Target, a PqqD family protein from Ignavibacteria: MNRLNKLAVNSEGFIFDPTTGDSYTVNPTGLFIINSLREGKEIDQIAEELSKEFEETPEEISSDISDFITHLNTYNIY

Starting binder, a nanobody: QVQLQESGGGLVQAGGSLRLSCAASGNTILNLGEGWYRQAPGKEREFVAAIRISGRTKYADSVKGRFTISRDNAKNTVYLQMNSLKPEDTAVYYCASDFRRYWGQGTQVTVSS

Computed backbone of the complex, before any changes:
């Protein structure tokens, strides 16, 4: 997760990668996931925290987090 | 704040097709929890279709095989292609983002017999 720690991330969900010069935006859940991963939390922990906010099971959210991470890998930021 | 802009609704004859669009505001966006819902008069809002950021899709049984959800990552826009429309599909269609945290204003789809 060294690449995640190098990102410039603000509270509005704007993400800048100073290595590539690329920028991205994420919705609030995406921002929460990125910040939680940067803090060293495991996927299952993140999913349980999000399940308290949404009417989704932790298992479904874990799958969404895994898909999100896979998507981040396509941009070489994870 | 994410803003959602819907388009593509209208009046169509049964058996016809419409394509709805939902554009999210801003630059390139990696959004989770995107999908389409609908609400007919006197009924509760019901799930229609969802797309995950990976591209995996999910459909309500009532629309499976007739509706297709897709995503254009370059435009950060989610589409709902509605084919073989029936009068029962008449409703206000809403796009949603962030696991139903954000909603568009809705677009009317009316299917005449």
């Amino acid at each position: 997760m060294n690449r995640l720690n190098k990102l410039a991330v603000n509270s509005e969900g704007f993400i800048f990668d100073p290595t590539t010069g690329d920028s991205y935006t994420v919705n609030p859940t995406g921002l929460f996931i990125i910040n939680s991963l940067r803090e060293g939390k495991e996927i299952d922990q993140i999913a349980e925290e999000l399940s308290k906010e949404f009417e989704e099971t932790p298992e479904e959210i874990s799958s969404d987090i895994s898909d999100f991470i896979t998507h981040l890998n396509t941009y070489n930021i994870y | 704040q994410v803003q959602l802009q819907e388009s593509g609704g209208g009046l169509v004859q049964a058996g016809g097709s419409l394509r709805l669009s939902c554009a999210a505001s801003g630059n390139t966006i990696l959004n989770l929890g995107e999908g389409w819902y609908r609400q007919a008069p006197g009924k509760e809002r019901e799930f229609v279709a969802a797309i995950r950021i990976s591209g995996r899709t999910k459909y309500a049984d009532s629309v499976k095989g007739r509706f297709t959800i897709s995503r254009d990552n370059a435009k950060n826009t989610v589409y709902l292609q509605m084919n073989s429309l029936k009068p029962e599909d008449t409703a206000v269609y809403y796009c949603a983002s962030d696991f139903r945290r954000y909603w568009g204003q809705g677009t009317q789809v009316t299917v005449s017999s």

The site spans a target strand (Tyr24 to Val26), the Asn27 loop and neighbouring helices. It offers aromatic side chains such as Phe54, Phe68, His71 and Tyr75, and acidic ones such as Glu53, Glu56, Glu60 and Asp64. The nanobody meets it with its three variable loops, CDR1, CDR2 and CDR3.

All structures and binding outcomes here are computed estimates, not measurements. Numbering is sequential along each chain, rather than by an antibody scheme. Each step mutates the baseline, the best binder so far.

## Step 1: Leu30Gly/Phe99Tyr

Q: Binder Leu30 (CDR1) rests on target His71, and binder Phe99 (CDR3) on target Thr29, Phe54 and Glu56. Is Leu30Gly/Phe99Tyr predicted to be enhancing, neutral or detrimental?

A: Enhancing, so it becomes the baseline. Tyr99 keeps the ring contacts and adds a hydrogen bond to target Asp64, while Gly30 only grazes the target. The hydroxyl plausibly helps, but the two mutations cannot be separated here.

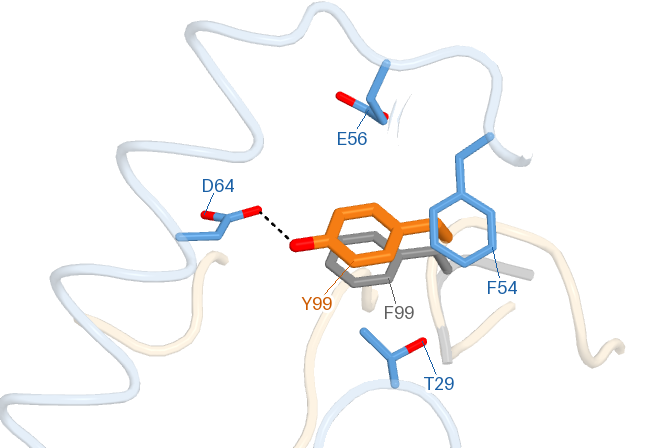
Phe99Tyr, with the old side chain gray, the new one orange, and target Thr29, Phe54, Glu56 and Asp64 blue. Throughout, dashed lines are the polar contacts of just the one model drawn; the discussion ignores those that don't recur across predictions.

## Step 2: Ile53His/Lys58Arg

Q: In CDR2, Ile53 lies against target Asp67, Phe68 and His71, and Lys58 brushes target Glu60. Does Ile53His/Lys58Arg strengthen predicted binding?

A: No, it weakens it, and the baseline stays. Arg58 forms a salt bridge with target Glu56, but His53 barely reaches His71. Losing isoleucine's nonpolar packing probably outweighs the new charge pair.

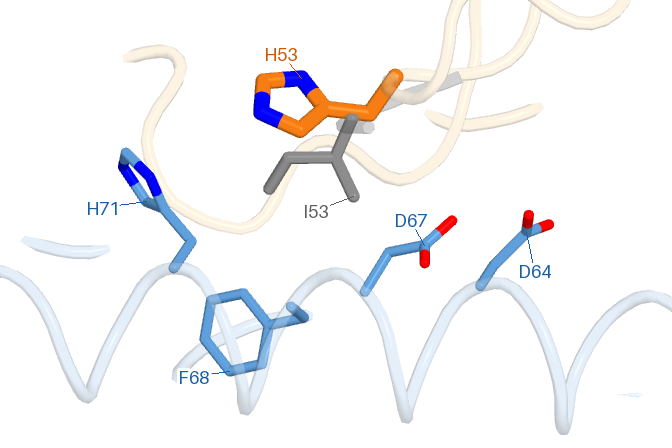
Ile53His with target Asp64, Asp67, Phe68 and His71.

## Step 3: Gly30Ser

Q: Binder Gly30 only skims target Asn27, Phe68 and His71. How does Gly30Ser compare with the baseline?

A: It probably outperforms it, and is kept. Ser30 nestles against target Val26 and Phe68 and hydrogen-bonds to both the backbone and side chain of target Asn27. A small polar residue seems to anchor the loop here without crowding it.

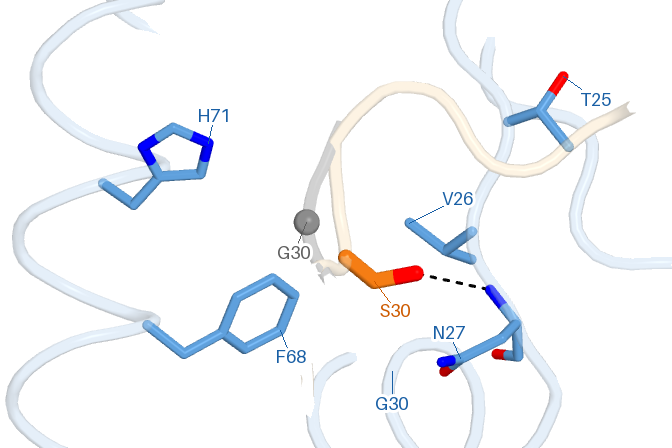
Gly30Ser with target Val26, Asn27, Phe68 and His71.

## Step 4: Thr28Ile/Ser54Gly

Q: Binder Thr28 (CDR1) hydrogen-bonds to the backbone of target Thr25, and binder Ser54 (CDR2) touches target Asp67. Should I worry about Thr28Ile/Ser54Gly?

A: No, binding is predicted to improve, and both carry forward. Ile28 leans on target Thr25, which now pairs backbone to backbone with binder Asn27. Gly54 largely lets go of Asp67, while binder Ile53 reaches target Asp64. Either loop may be settling more closely.

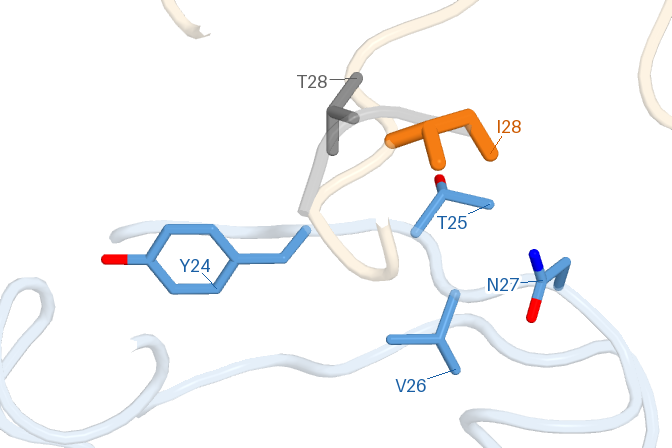
Thr28Ile with target Tyr24, Thr25, Val26 and Asn27.

## Step 5: Tyr102Ser

Q: Binder Tyr102 (CDR3) sits against target Pro28. How would you classify the predicted effect of Tyr102Ser?

A: Neutral, and the baseline keeps tyrosine. Ser102 makes no lasting contact, which suggests that the ring contributes little.

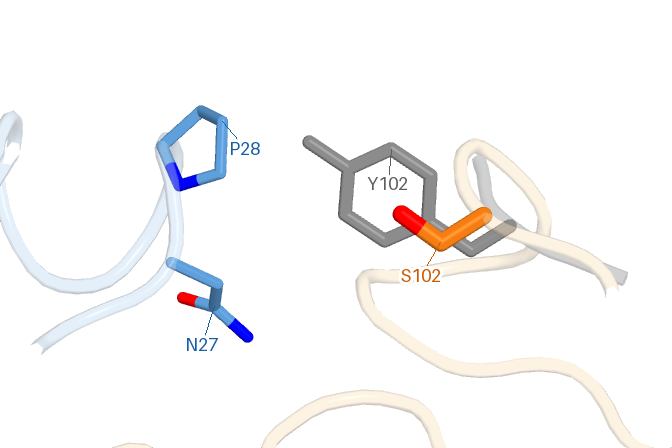
Tyr102Ser with target Asn27 and Pro28.

## Step 6: Ser30Pro/Tyr102Asp

Q: Binder Ser30 hydrogen-bonds to target Asn27, and binder Tyr102 touches target Pro28. Does Ser30Pro/Tyr102Asp strengthen predicted binding?

A: No, it becomes much weaker, and both are dropped. Pro30 shifts to target His71 and Tyr75, and Asp102 hardly meets the target. Proline, lacking both a hydroxyl and a backbone NH, is the likelier cause, since position 102 tolerates serine.

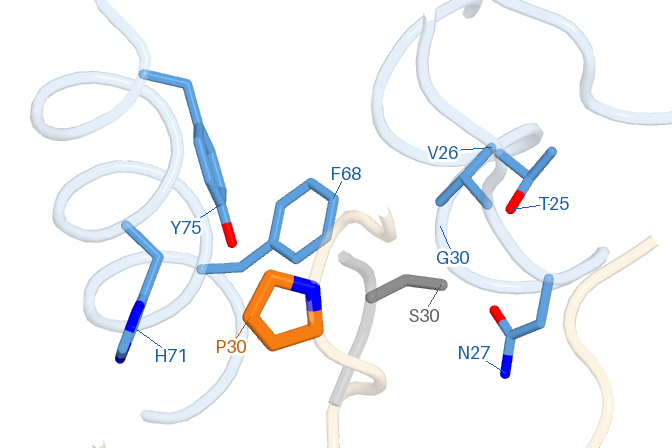
Ser30Pro with target Val26, Asn27, Phe68, His71 and Tyr75.

## Step 7: Gly33Ser/Arg56Tyr/Arg100Ser

Q: Binder Gly33 (CDR1) has no stable contact, Arg56 (CDR2) brushes target Glu60, and Arg100 (CDR3) forms a salt bridge with target Glu55. How does Gly33Ser/Arg56Tyr/Arg100Ser compare with the baseline?

A: It probably does better, and all three are kept. The new residues touch little, and the salt bridge is gone. Binder Leu32, however, gains target Ile33, Asp64 and Ile65, so the benefit may be indirect.

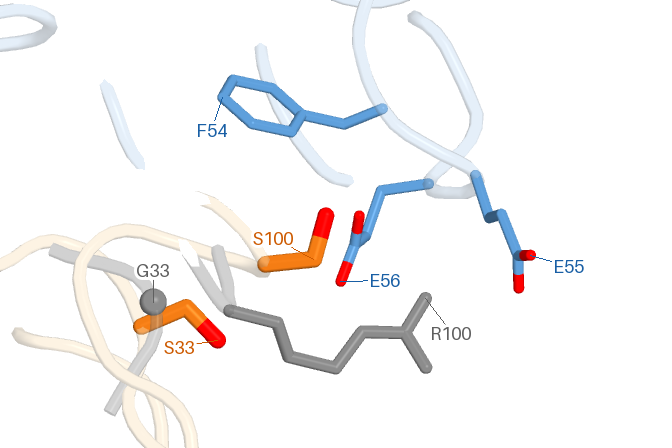
Arg100Ser and Gly33Ser with target Phe54, Glu55 and Glu56.

## Step 8: Ser30Asp/Asn31Gln/Arg52Val

Q: Binder Ser30 bonds to target Asn27, which binder Asn31 grazes. Binder Arg52 (CDR2) forms salt bridges with target Glu56, Glu60 and Asp64. Is Ser30Asp/Asn31Gln/Arg52Val cause for concern?

A: Yes, predicted binding worsens sharply, and the variant is discarded. It cannot be placed reliably on the target. Removing a positive charge and adding a negative one plausibly suits this acidic surface poorly.

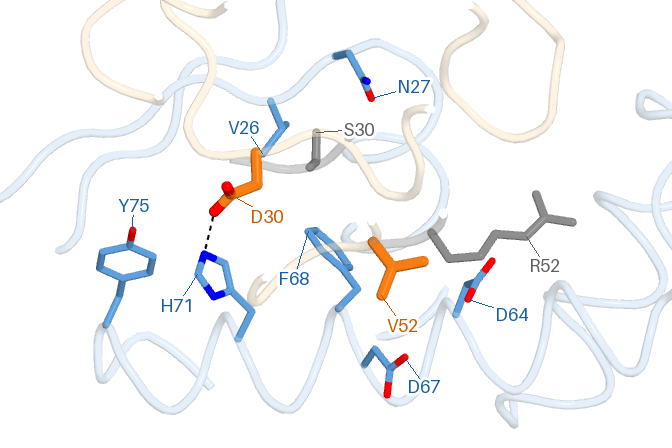
Ser30Asp and Arg52Val with target Asn27, Asp64, Asp67 and Phe68.

## Step 9: Ile29His/Ser30Arg/Asn31Trp

Q: Binder Ile29 contacts target Tyr24, Val26 and Tyr75 and pairs its backbone with Thr25. Binder Ser30 and Asn31 face target Asn27. What is the predicted effect of Ile29His/Ser30Arg/Asn31Trp?

A: Strongly detrimental, so the baseline stands. His29 trades the strand for a backbone bond to target His71. Arg30 loses the hydrogen bonds to target Asn27, against which Trp31 now lies. The added bulk probably displaces CDR1.

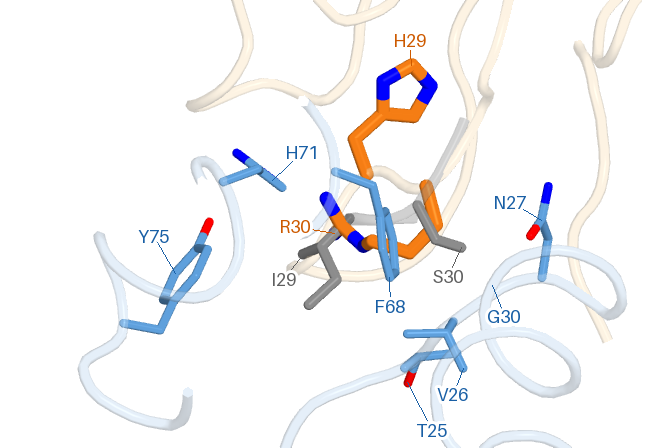
Ser30Arg and Ile29His with target Thr25, Val26, Asn27, His71 and Tyr75.

## Step 10: Tyr99Gly

Q: Binder Tyr99 fits against target Phe54, Glu56 and Ile61 and hydrogen-bonds to Asp64. Does Tyr99Gly strengthen predicted binding?

A: No, it falls steeply, and tyrosine stays. No dependable binding arrangement emerges. Glycine removes both ring and hydroxyl and may loosen the loop, pointing to Tyr99 as an anchor.

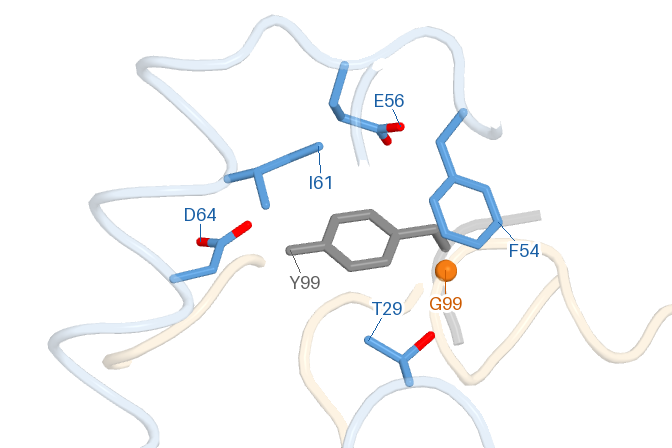
Tyr99Gly, laid onto the earlier design's pose, with target Phe54, Glu56, Ile61 and Asp64.

## Step 11: Tyr99Ser

Q: The same Tyr99 spans target Phe54, Ile61 and Asp64. How does Tyr99Ser compare with the baseline?

A: It is predicted to fall far short, and is dropped. Ser99 touches target Phe54 and hydrogen-bonds to Glu56, but misses Ile61 and Asp64. A hydroxyl apparently cannot replace the ring's bulk and reach.

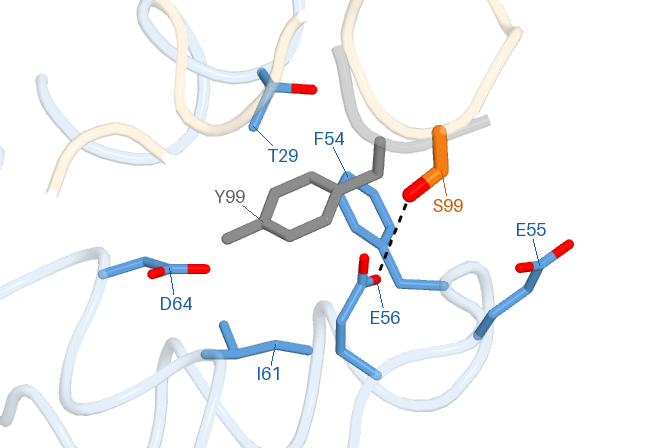
Tyr99Ser with target Phe54, Glu56, Ile61 and Asp64.

## Step 12: Ile28Pro/Tyr56His

Q: Binder Ile28 runs along target Thr25, Val26 and Asn27, while binder Tyr56 has no stable contact. Might Ile28Pro/Tyr56His wreck binding?

A: No, it should enhance it, and this becomes the baseline. Pro28 touches only target Val26, and His56 remains free. The contacts do not explain the gain, though proline may stiffen CDR1 in a useful shape.

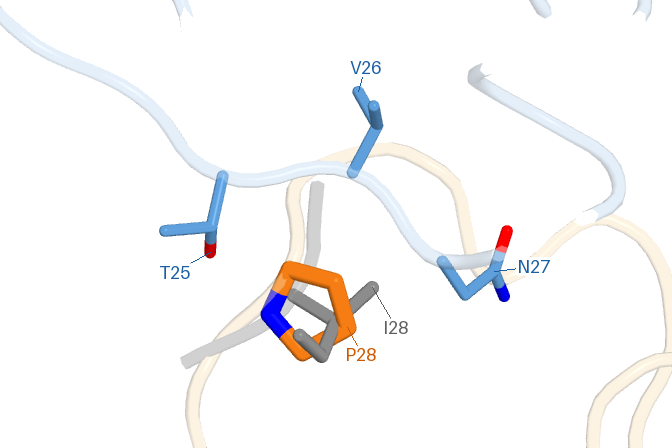
Ile28Pro with target Thr25, Val26 and Asn27.

## Step 13: Pro28Glu/Ile29Val/Gly54Ser

Q: Binder Pro28 meets target Val26, binder Ile29 meets target Tyr24, Val26 and Tyr75, and binder Gly54 skims target Asp67. How would you classify the predicted effect of Pro28Glu/Ile29Val/Gly54Ser?

A: Strongly detrimental, so none is kept. Glu28 moves to target Asn27, and Ser54 rests on Asp67. Val29 retains its backbone pairing and Tyr75 but loses Tyr24 and Val26. Thinner packing along the strand may be part of the cost.

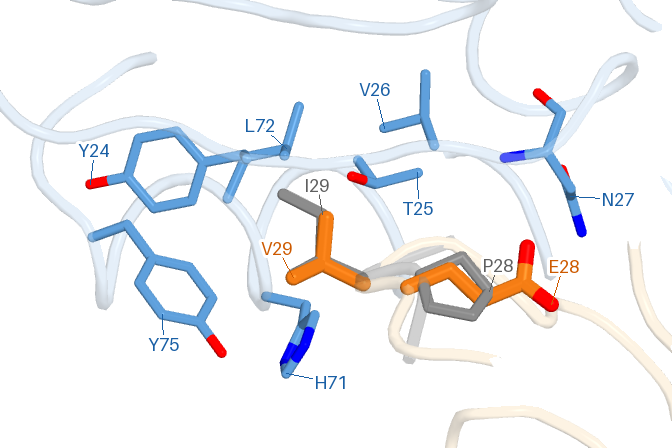
Ile29Val and Pro28Glu with target Tyr24, Val26, Asn27 and Tyr75.

## Step 14: Ile53Leu/Asp98Ile

Q: Binder Ile53 covers target Asp64, Asp67, Phe68 and His71. Binder Asp98 (CDR3) touches target Asn27 and hydrogen-bonds to Thr29. Does Ile53Leu/Asp98Ile strengthen predicted binding?

A: No, it gets far weaker, and the baseline holds. Leu53 loses only Asp64, whereas Ile98 abandons both partners for target Glu56. Isoleucine's side chain cannot hydrogen-bond, making position 98 the likelier source.

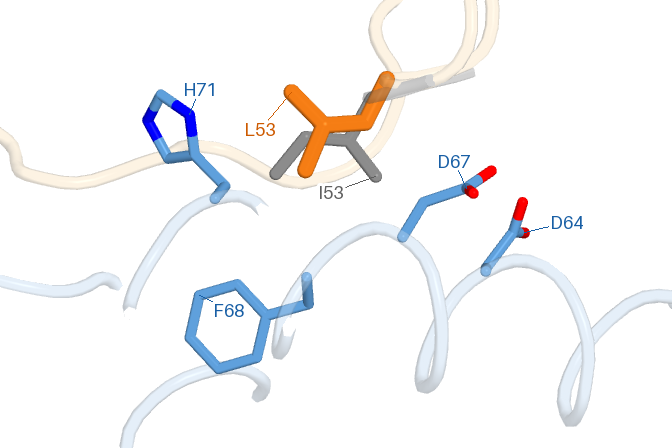
Ile53Leu with target Asp64, Asp67, Phe68 and His71.

## Step 15: Ile29Tyr/Tyr99Gly

Q: Binder Ile29 lies along the target strand, and binder Tyr99 reaches target Phe54 and Asp64. How does Ile29Tyr/Tyr99Gly compare with the baseline?

A: It is predicted to do much worse, and is set aside. Its position on the target is uncertain. Tyr99Gly alone does similar damage, so this says little about Tyr29.

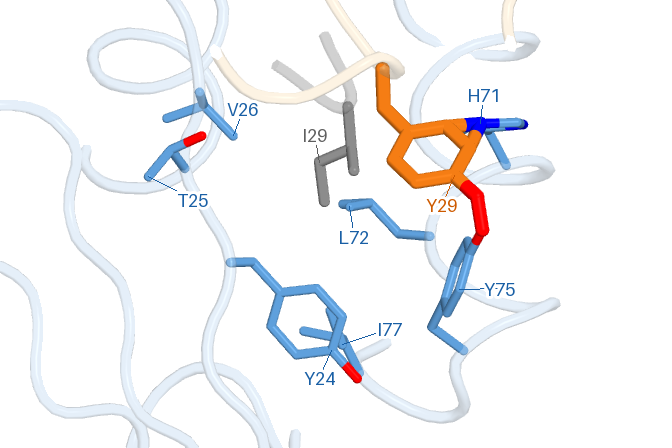
Ile29Tyr with target Tyr24, Thr25, Val26 and Tyr75.

## Step 16: Asp98Glu

Q: Binder Asp98 hydrogen-bonds to the side chain and backbone of target Thr29. Should Asp98Glu worry me?

A: Yes, binding is predicted to worsen greatly, so aspartate stays. Glu98 still bonds to Thr29, and also to target Asn27. But binder Tyr99 loses target Thr29 and Ile61, and binder Arg101 loses target Pro28. The extra methylene probably pushes CDR3 out of place.

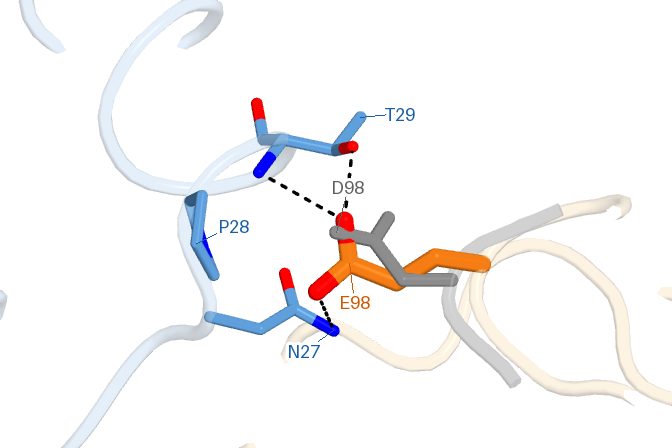
Asp98Glu with target Asn27, Pro28 and Thr29.

## Step 17: Ser30Asn/Asn31Arg/Ile53Trp

Q: Binder Ser30 bonds to target Asn27, binder Asn31 grazes it, and binder Ile53 sits on the helix bearing target Phe68. Is Ser30Asn/Asn31Arg/Ile53Trp predicted to be enhancing, neutral or detrimental?

A: Strongly detrimental, leaving the baseline unchanged. Asn30 preserves serine's hydrogen bonds, Arg31 finds no partner, and Trp53 keeps only target His71. As with histidine, a ring at 53 seems to fit poorly, though it is not tested alone.

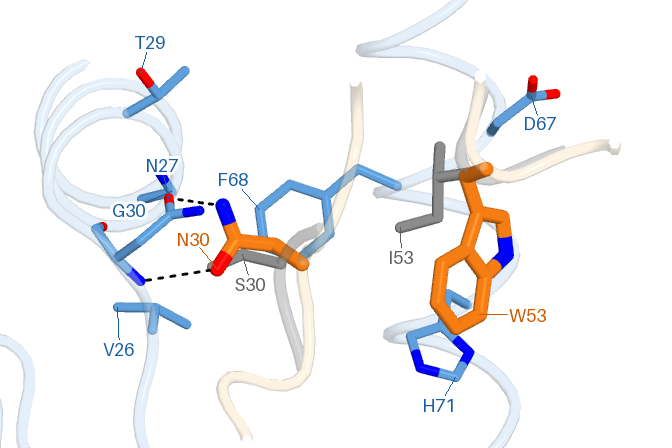
Ser30Asn and Ile53Trp with target Asn27, Asp67, Phe68 and His71.

## Step 18: Pro28Ile/Ser30Leu/Tyr99Phe

Q: Binder Pro28 touches target Val26, while binder Ser30 and Tyr99 hydrogen-bond to target Asn27 and Asp64, respectively. Does Pro28Ile/Ser30Leu/Tyr99Phe strengthen predicted binding?

A: No, it drops markedly, and the variant is not kept. Ile28 regains its wider strand contacts, but Leu30 swaps target Asn27 for the helix around His71. Phe99 keeps only target Phe54 and Glu56. Added nonpolar contact apparently cannot repay the lost hydrogen bonds.

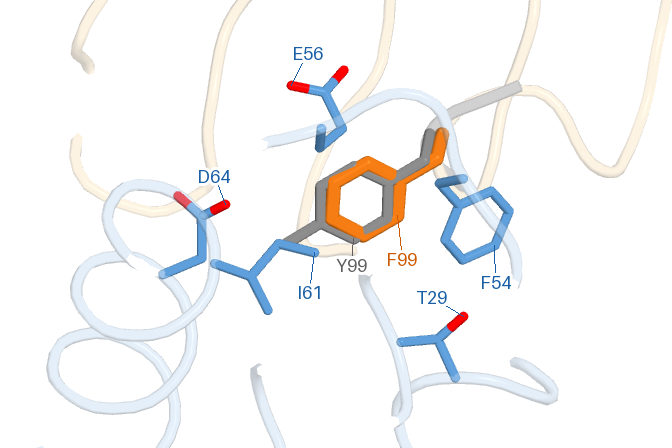
Tyr99Phe with target Phe54, Glu56, Ile61 and Asp64.

## Step 19: Ser100Asn

Q: Binder Ser100 just brushes target Phe54. How does Ser100Asn compare with the baseline?

A: It probably matches it, and serine stays. Asn100 has no lasting contact, consistent with a position at the edge of the interface.

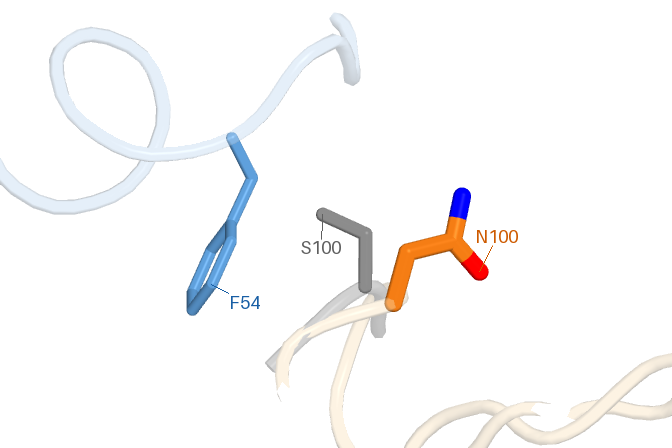
Ser100Asn with target Phe54.

## The final design

The best design comes from step 12 and carries Thr28Pro/Leu30Ser/Gly33Ser/Ser54Gly/Arg56His/Phe99Tyr/Arg100Ser. It is predicted to bind far better than the starting nanobody, with a confidently modelled interface.

Final binder: QVQLQESGGGLVQAGGSLRLSCAASGNPISNLSEGWYRQAPGKEREFVAAIRIGGHTKYADSVKGRFTISRDNAKNTVYLQMNSLKPEDTAVYYCASDYSRYWGQGTQVTVSS

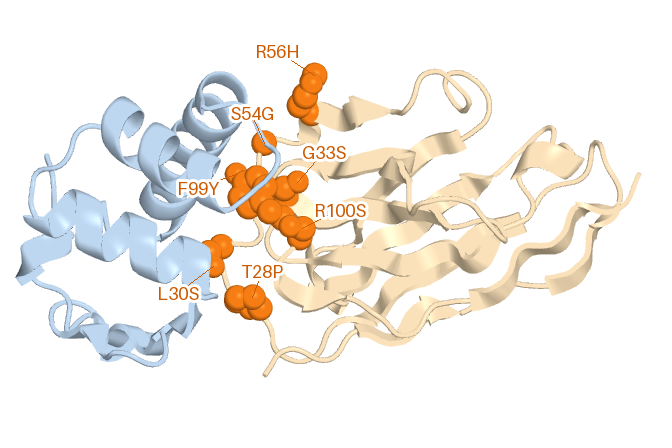
The final complex, target pale blue and binder pale orange, with side chains that differ from the start as orange spheres.

## What this target wants

In CDR1, the predictions favor a small hydrogen-bonding residue at 30, with serine engaging target Asn27. Around it they favor nonpolar side chains: Pro28 and Ile29 along the target strand, and Leu32 against target Ile33, Ile65 and Phe68.

In CDR2, they favor positive Arg52 facing target Glu56, Glu60 and Asp64, and branched, nonpolar Ile53 against target Phe68 and His71. Apart from Ser30, these CDR1 and CDR2 preferences rest on contacts and combined mutations.

In CDR3, single mutations support the short Asp98 at target Thr29 and the large Tyr99, whose ring meets target Phe54 while its hydroxyl reaches Asp64. Binder Arg101 pairs with target Glu53 but is never varied. Positions 100 and 102 appear more forgiving.

The predictions argue against shrinking residue 99 or lengthening residue 98. Less directly, they disfavor rings at 53, proline or bulky residues at 30, and losing the positive charge at 52.